# Nanobody substitutions at the TtuA interface

The target is the HTH-type transcriptional regulator TtuA from Rhizobiaceae.

Target sequence: MSDRFEALQALVTVVSEGGFSAGAKRLGIAKSAVSRRIRDLEDRLGARLFDRTTRRIQLTESGRALHERAVALLAALEEAEEAASSASGELKGSIRVAAPVSFAVHC

Starting nanobody, numbered sequentially along the chain: QVQLVESGGSLVQPGGSLRLSCAASGRTSSLSEMGWFRQAPGKEREFVAAIILGFDVPNYADSAKGRFTLSRDNTKNTVYLQMNSLKPDDTAVYYCAAARRFSYRLAPRNFDYWGQGTQVTVSS

In silico complex, binder last:
Amino acid sequence: MSDRFEALQALVTVVSEGGFSAGAKRLGIAKSAVSRRIRDLEDRLGARLFDRTTRRIQLTESGRALHERAVALLAALEEAEEAASSASGELKGSIRVAAPVSFAVHC
Amino acid sequence: QVQLVESGGSLVQPGGSLRLSCAASGRTSSLSEMGWFRQAPGKEREFVAAIILGFDVPNYADSAKGRFTLSRDNTKNTVYLQMNSLKPDDTAVYYCAAARRFSYRLAPRNFDYWGQGTQVTVSS
């Protein structure tokens, strides 16, 4: 679903920017919207992605694992879209973490 | 402007270890990611390891997993690549790289700043 991809993008952007406020600024949306996307994702998974009990917000083990897979999924989506648009398979970069998207799709 | 200076490249025997370091200077607060690429003779520059500086999230190429460890001294804007169980296939020039903006893909074009490289040679 598209809202699942938006939640994954929010997770990845918060991690890359180093915080919820910085992630929201990068995404061009309200901080409350970013927080809601993350909380909704946590509720669906039954797992916390960020540890907010300390003074500094940190990723949980589940948060690190999901982030890894989210980056791989978003990279694969980008690659697929580029391949479809002009027979360009010329993006030869490494996907950041090789979560096998094909395993999830083909099984 | 950011400058990257690598050090630690050397000749080692198979099975040996090396620690590479990369010190960043200049406008380092603008960086989102730092890491390492390598280029063997006749091959394209390839990703080895990088760390996302926001939450210190490391990522490794398959060839590096389990053998290499990336760490960061955030007080010095320095990243280290600890390389263990080195193999002849690890022989390459290792480049430190840094990016201002995160990209989902870890390709050389997604990194804005580069060091001059440090030679690692693994031979018996």

All structures and binding effects described here are computed predictions, and none is an experimental measurement.

## CDR3 and CDR2 along the target helices

The first mutant, Y104M in CDR3, underperforms the starting design badly in silico. The binder's Y104 lies against target V12, L74 and A75, and its backbone hydrogen-bonds to target R96. With methionine, no reliable binding pose emerges. Both residues can pack against nonpolar surfaces, so this patch probably needs the broad, rigid ring.

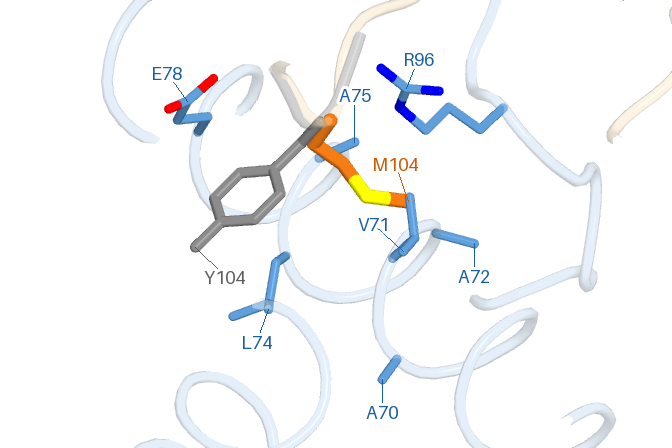
Y104M overlaid on the earlier pose near target V71, L74, A75 and R96, with the old side chain gray, the new one orange and target residues blue. Only one of the repeated predictions is pictured each time, with dashes for its possible hydrogen bonds; the description keeps to bonds found in a majority of the models.

I52V+R101E ranks lower than the starting design. In CDR2, valine still touches target V15 and S16, as isoleucine does. In CDR3, glutamate turns a like-charge encounter with target R26 into a salt bridge. However, the pose shifts, and binder R105 loses its hydrogen bond to the backbone of target E78 while gaining contact with A75. This pair alone cannot show which substitution is responsible.

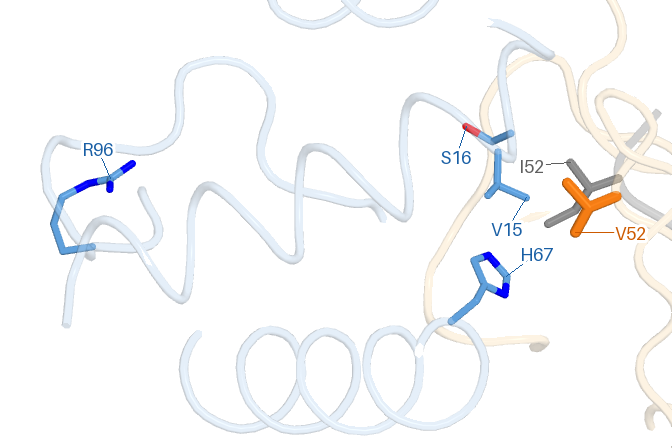
I52V beside target V15, S16, H67 and R96.

With S103Y, predicted binding is much weaker. The binder's S103 hydrogen-bonds to target R96 through its backbone, and the mutant has no dependable pose. Tyrosine offers the same backbone groups, so its bulk may be disturbing CDR3.

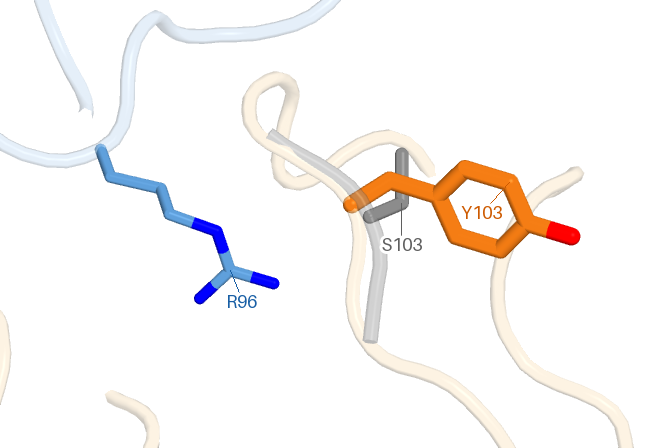
S103Y superimposed on the earlier pose, next to target R96.

G54F ranks far lower than the starting design. This CDR2 glycine just grazes target V15, S16 and G18, and with phenylalanine the complex cannot be placed with confidence. A ring probably needs more room than this spot provides.

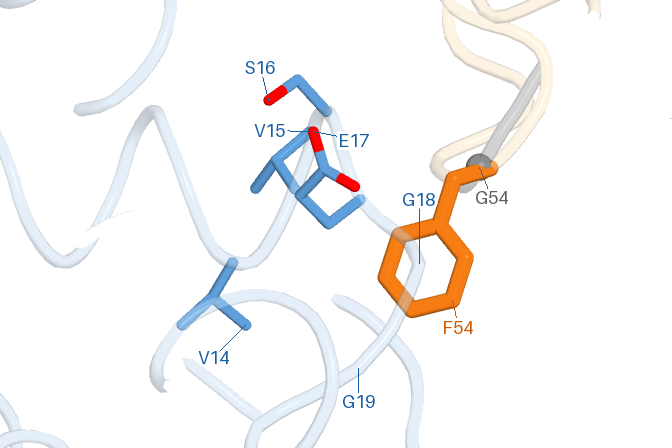
G54F placed on the earlier pose alongside target V14 through G19.

F102L underperforms by a wide margin in silico. The binder's F102 nestles against target V12, S16, V71 and R96, whereas leucine yields no convincing pose. Hydrophobicity alone seems insufficient, and the ring's size and flat shape likely matter.

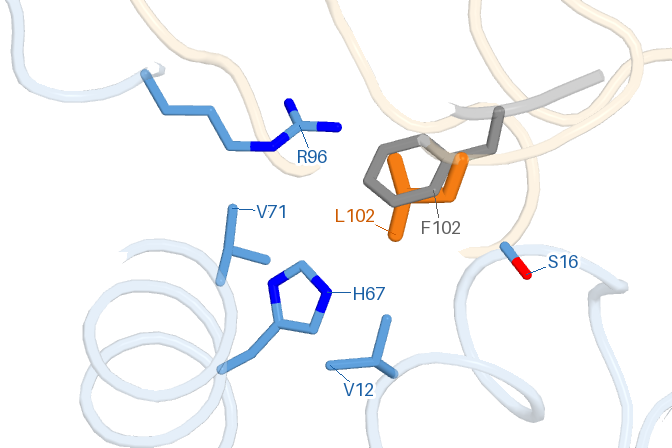
F102L among target V12, S16, H67, V71 and R96.

## The sides facing target R96 and R26

N59S leaves the ranking essentially unchanged, so the starting design remains the best design so far. The binder's N59, in CDR2, only brushes target R96, and serine makes no lasting contact. Binder R105 gains target A75 while losing its contact with E79 and its hydrogen bond to the E78 backbone. The asparagine appears to contribute little.

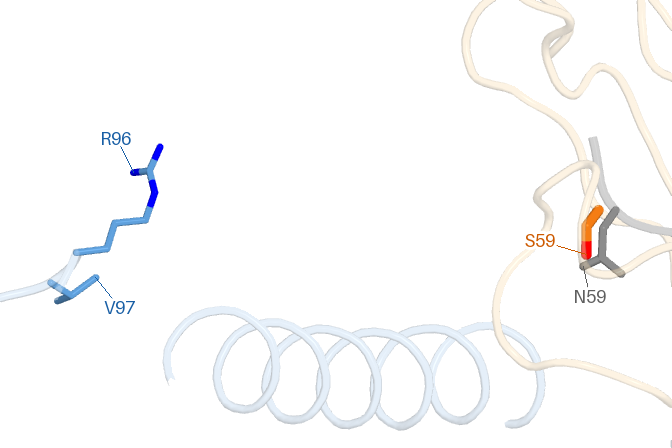
N59S near target R96 and V97.

For I52Y+N59Y, predicted binding is far weaker. The binder gives up isoleucine's packing on target V15 and S16 and asparagine's faint contact with R96, and no trustworthy pose remains. Two new rings may crowd CDR2, although either one could be the cause.

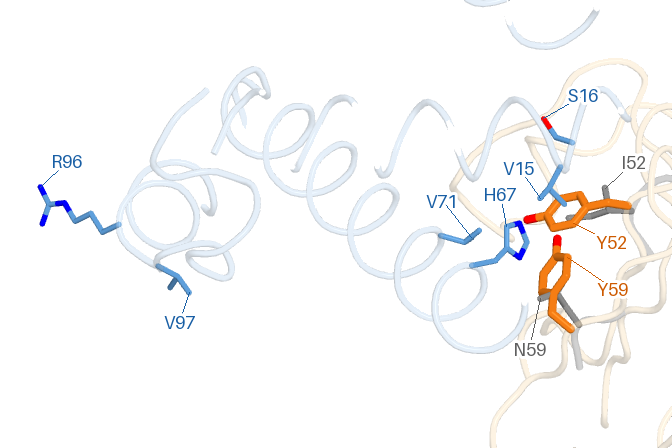
I52Y+N59Y with target V15, S16, H67, V71, R96 and V97.

R101Y also ranks much lower. Tyrosine removes the binder's positive charge beside target R26, yet the pose becomes uncertain. The contacts do not explain this, though an aromatic ring may suit this part of CDR3 poorly.

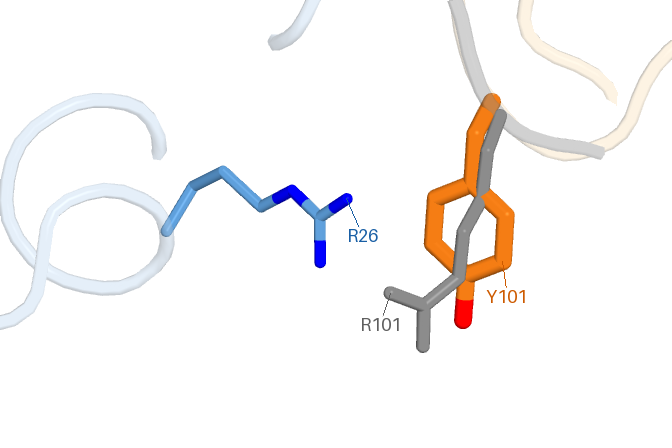
R101Y overlaid on the earlier pose beside target R26.

## The charged rim at target E82, R26 and E17

A107R outperforms the starting design in silico and becomes the best design so far. The CDR3 alanine has no steady contact with the target, while arginine reaches target E82 and forms a salt bridge. Binder R105 again trades its hydrogen bond to the target E78 backbone for contact with A75. The gain plausibly comes from bringing another long, positive side chain to an acidic stretch of helix.

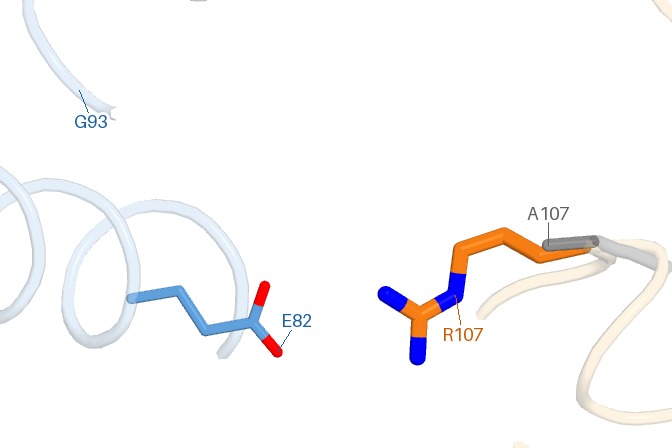
A107R with target E82 and G93.

R101K+N110T, added to the A107R design, ranks lower. Binder R101 packs against target R26 despite their matching charges, whereas lysine hardly reaches it. Neither residue at binder position 110 makes a lasting target contact, and binder F55 loses touch with target G19. Lost packing or a change in CDR3 shape could be responsible, but the two substitutions cannot be separated.

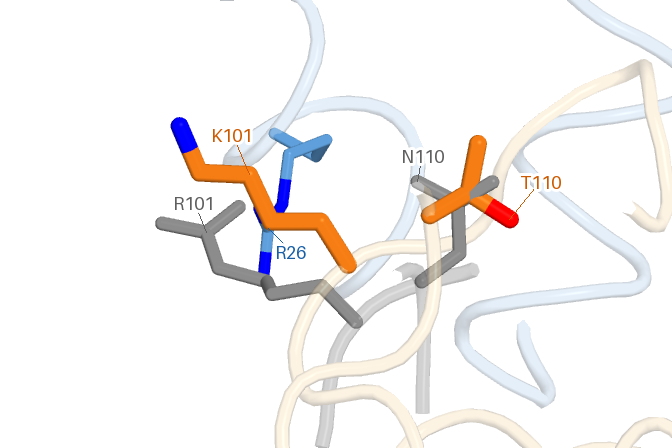
R101K+N110T, with target R26.

S32K+G54A gives stronger predicted binding than the A107R design, and both substitutions join A107R in the best design so far. In CDR1, serine's hydrogen bond to the backbone of target S16 gives way to a lysine salt bridge with target E17. Alanine at binder position 54 extends glycine's light contact with target V15 and G18 to S16 and E17, while binder F55 loses target V14 and G19. The new charge pair is an appealing explanation, but neither substitution is tested alone. A methyl group apparently fits where phenylalanine does not.

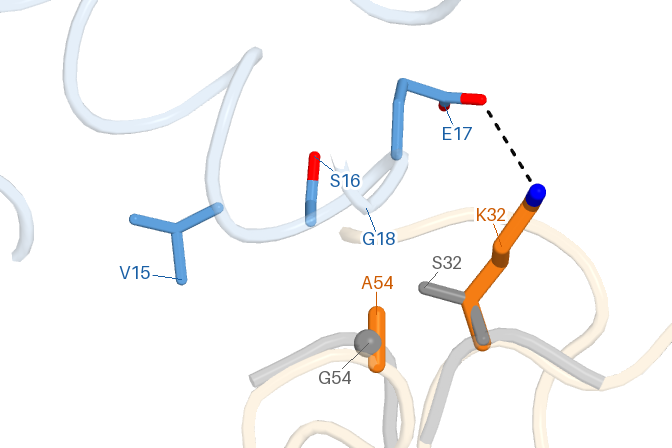
S32K+G54A beside target V15, S16, E17 and G18.

## CDR2 around target V15 and the adjoining CDR3

V57A+R101E underperforms the three-substitution design in silico. Both valine and alanine at binder position 57, in CDR2, skim target V15, L59, R64 and H67. Binder E101 forms a salt bridge with target R26 but lies near the negative E17, and binder K32 now sits close to the positive R26. New contacts from binder F55 to target G19, and from the binder Y60 backbone to target E68, do not make up the difference.

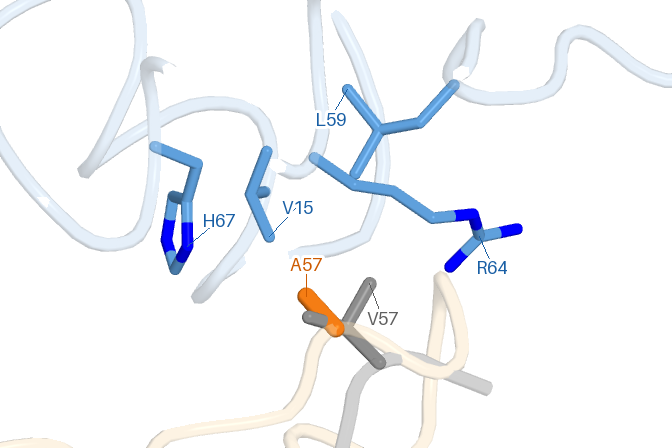
V57A near target V15, L59, R64 and H67.

S103N ranks about level with the best design so far and is not kept. In this background, neither serine nor asparagine holds a steady target contact. Given the earlier tyrosine result, the position seems to accept modest polar side chains more readily than a large ring.

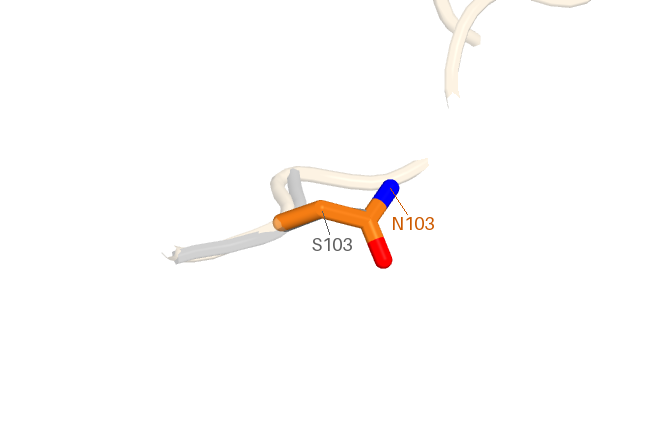
S103N, with no target residue close enough to be drawn.

With V57A alone, predicted binding is much weaker. The same light contacts with target V15, L59, R64 and H67 persist, so they do not account for the drop. The branched valine may support the shape of CDR2. This substitution could also explain the decline with V57A+R101E, although that pair loses less.

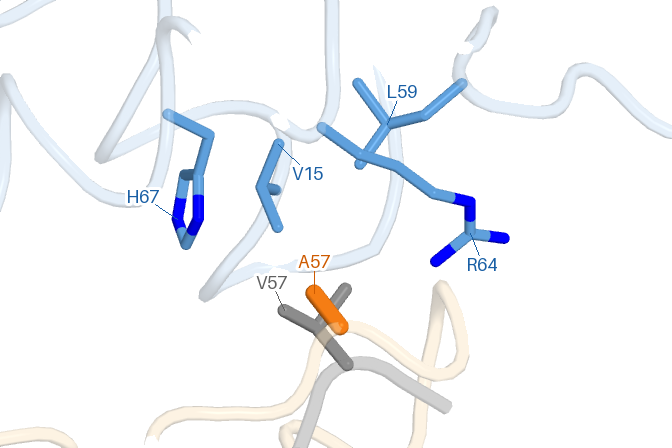
V57A on its own, with target V15, L59, R64 and H67.

I52T ranks lower than the best design so far. Threonine keeps isoleucine's contact with target V15, but it is shorter and brings a hydroxyl to a nonpolar neighbor. Together with the earlier mutant containing valine, this suggests that the full isoleucine side chain fits better.

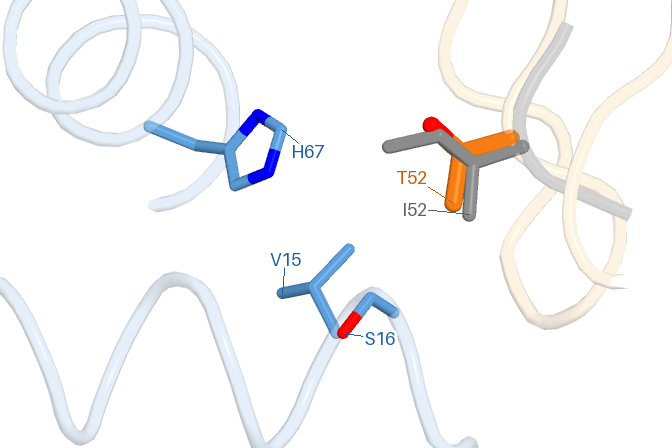
I52T beside target V15, S16 and H67.

F102N underperforms heavily in silico. The binder's phenylalanine covers target V12, S16 and V71, while asparagine retains only S16. Losing both valines fits the earlier inference from leucine that this site wants a large hydrophobic ring.

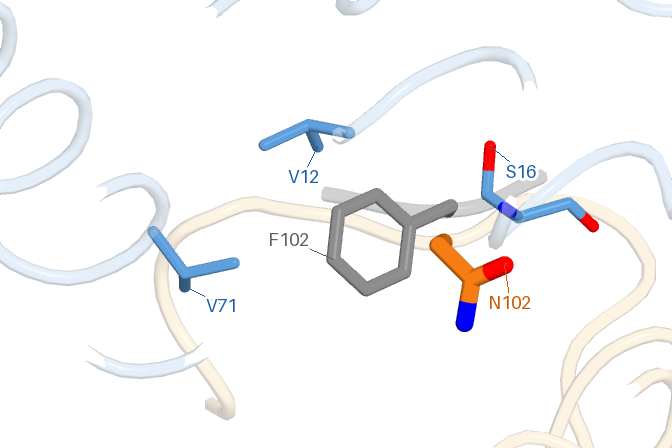
F102N facing target V12, S16 and V71.

R101E alone leaves predicted binding about the same and is not carried forward. Glutamate again replaces the like-charge encounter with target R26 with a salt bridge, but it approaches target E17, and binder K32 comes near R26. These attractions and repulsions may roughly cancel. The result points toward the CDR2 substitutions in the two earlier R101E pairs, though the I52V pair has a different background.

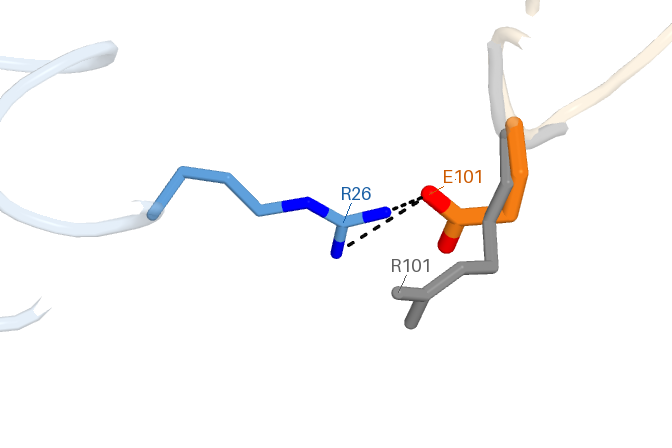
R101E next to target R26.

F55L+R101E ranks roughly even with the best design so far and does not replace it. The CDR2 phenylalanine packs against target V15, G18, F50, I57, Q58 and L59, with a backbone hydrogen bond to R64. Leucine keeps only V15, G18 and I57, while the charges around binder E101 rearrange as before. Binder V57 now packs more closely on target V15 and L59, which may compensate for the smaller side chain.

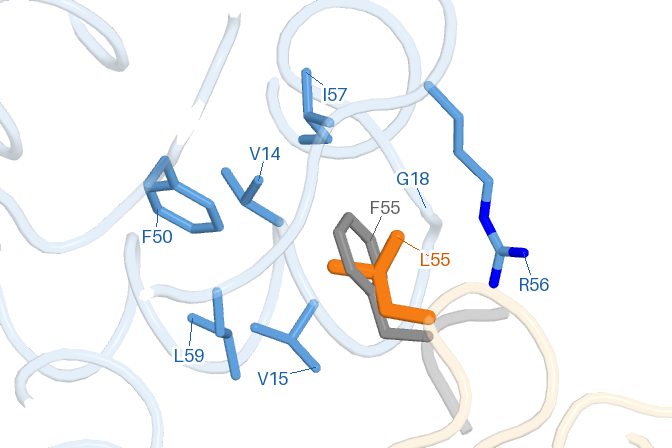
F55L among target V14, V15, G18, F50, R56, I57 and L59.

## What TtuA asks of a binder

The best design overall is S32K+G54A+A107R, which ranks far higher than the starting nanobody and has a confidently predicted interface.

Final sequence: QVQLVESGGSLVQPGGSLRLSCAASGRTSSLKEMGWFRQAPGKEREFVAAIILAFDVPNYADSAKGRFTLSRDNTKNTVYLQMNSLKPDDTAVYYCAAARRFSYRLRPRNFDYWGQGTQVTVSS

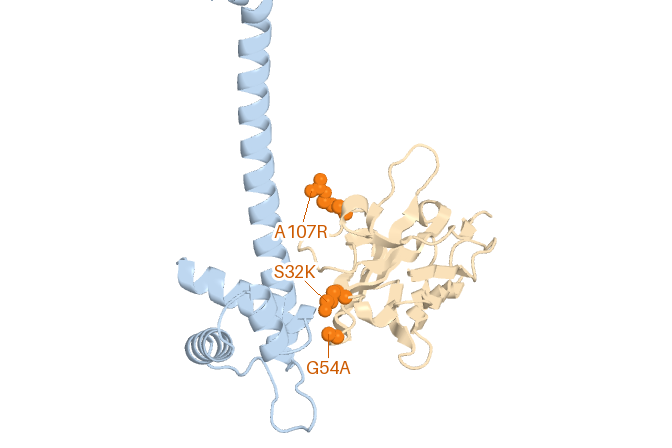
The whole final complex, with the target pale blue, the binder pale orange and the side chains that differ from the start as orange spheres.

The predictions favor a hydrophobic center built on two CDR3 rings: binder F102 against target V12, S16 and V71, and binder Y104 against target V12, L74 and A75. In CDR2, they favor isoleucine at 52 against target V15 and valine at 57, despite its light contacts. Binder F55 covers the target loops around G18 and I57, though leucine is tolerated there alongside R101E.

At the rim, the predictions favor positive side chains facing the target's glutamates. Binder R105 pairs with target E78 and E82, binder R107 with target E82, and binder K32 with target E17, although K32 is supported only together with A54. Reversing the charge at binder position 101 brings no predicted gain.

They disfavor replacing the rings at binder positions 102 and 104, shrinking 52 or 57, and adding aromatic bulk at 54, 101 or 103, or at 52 and 59 together.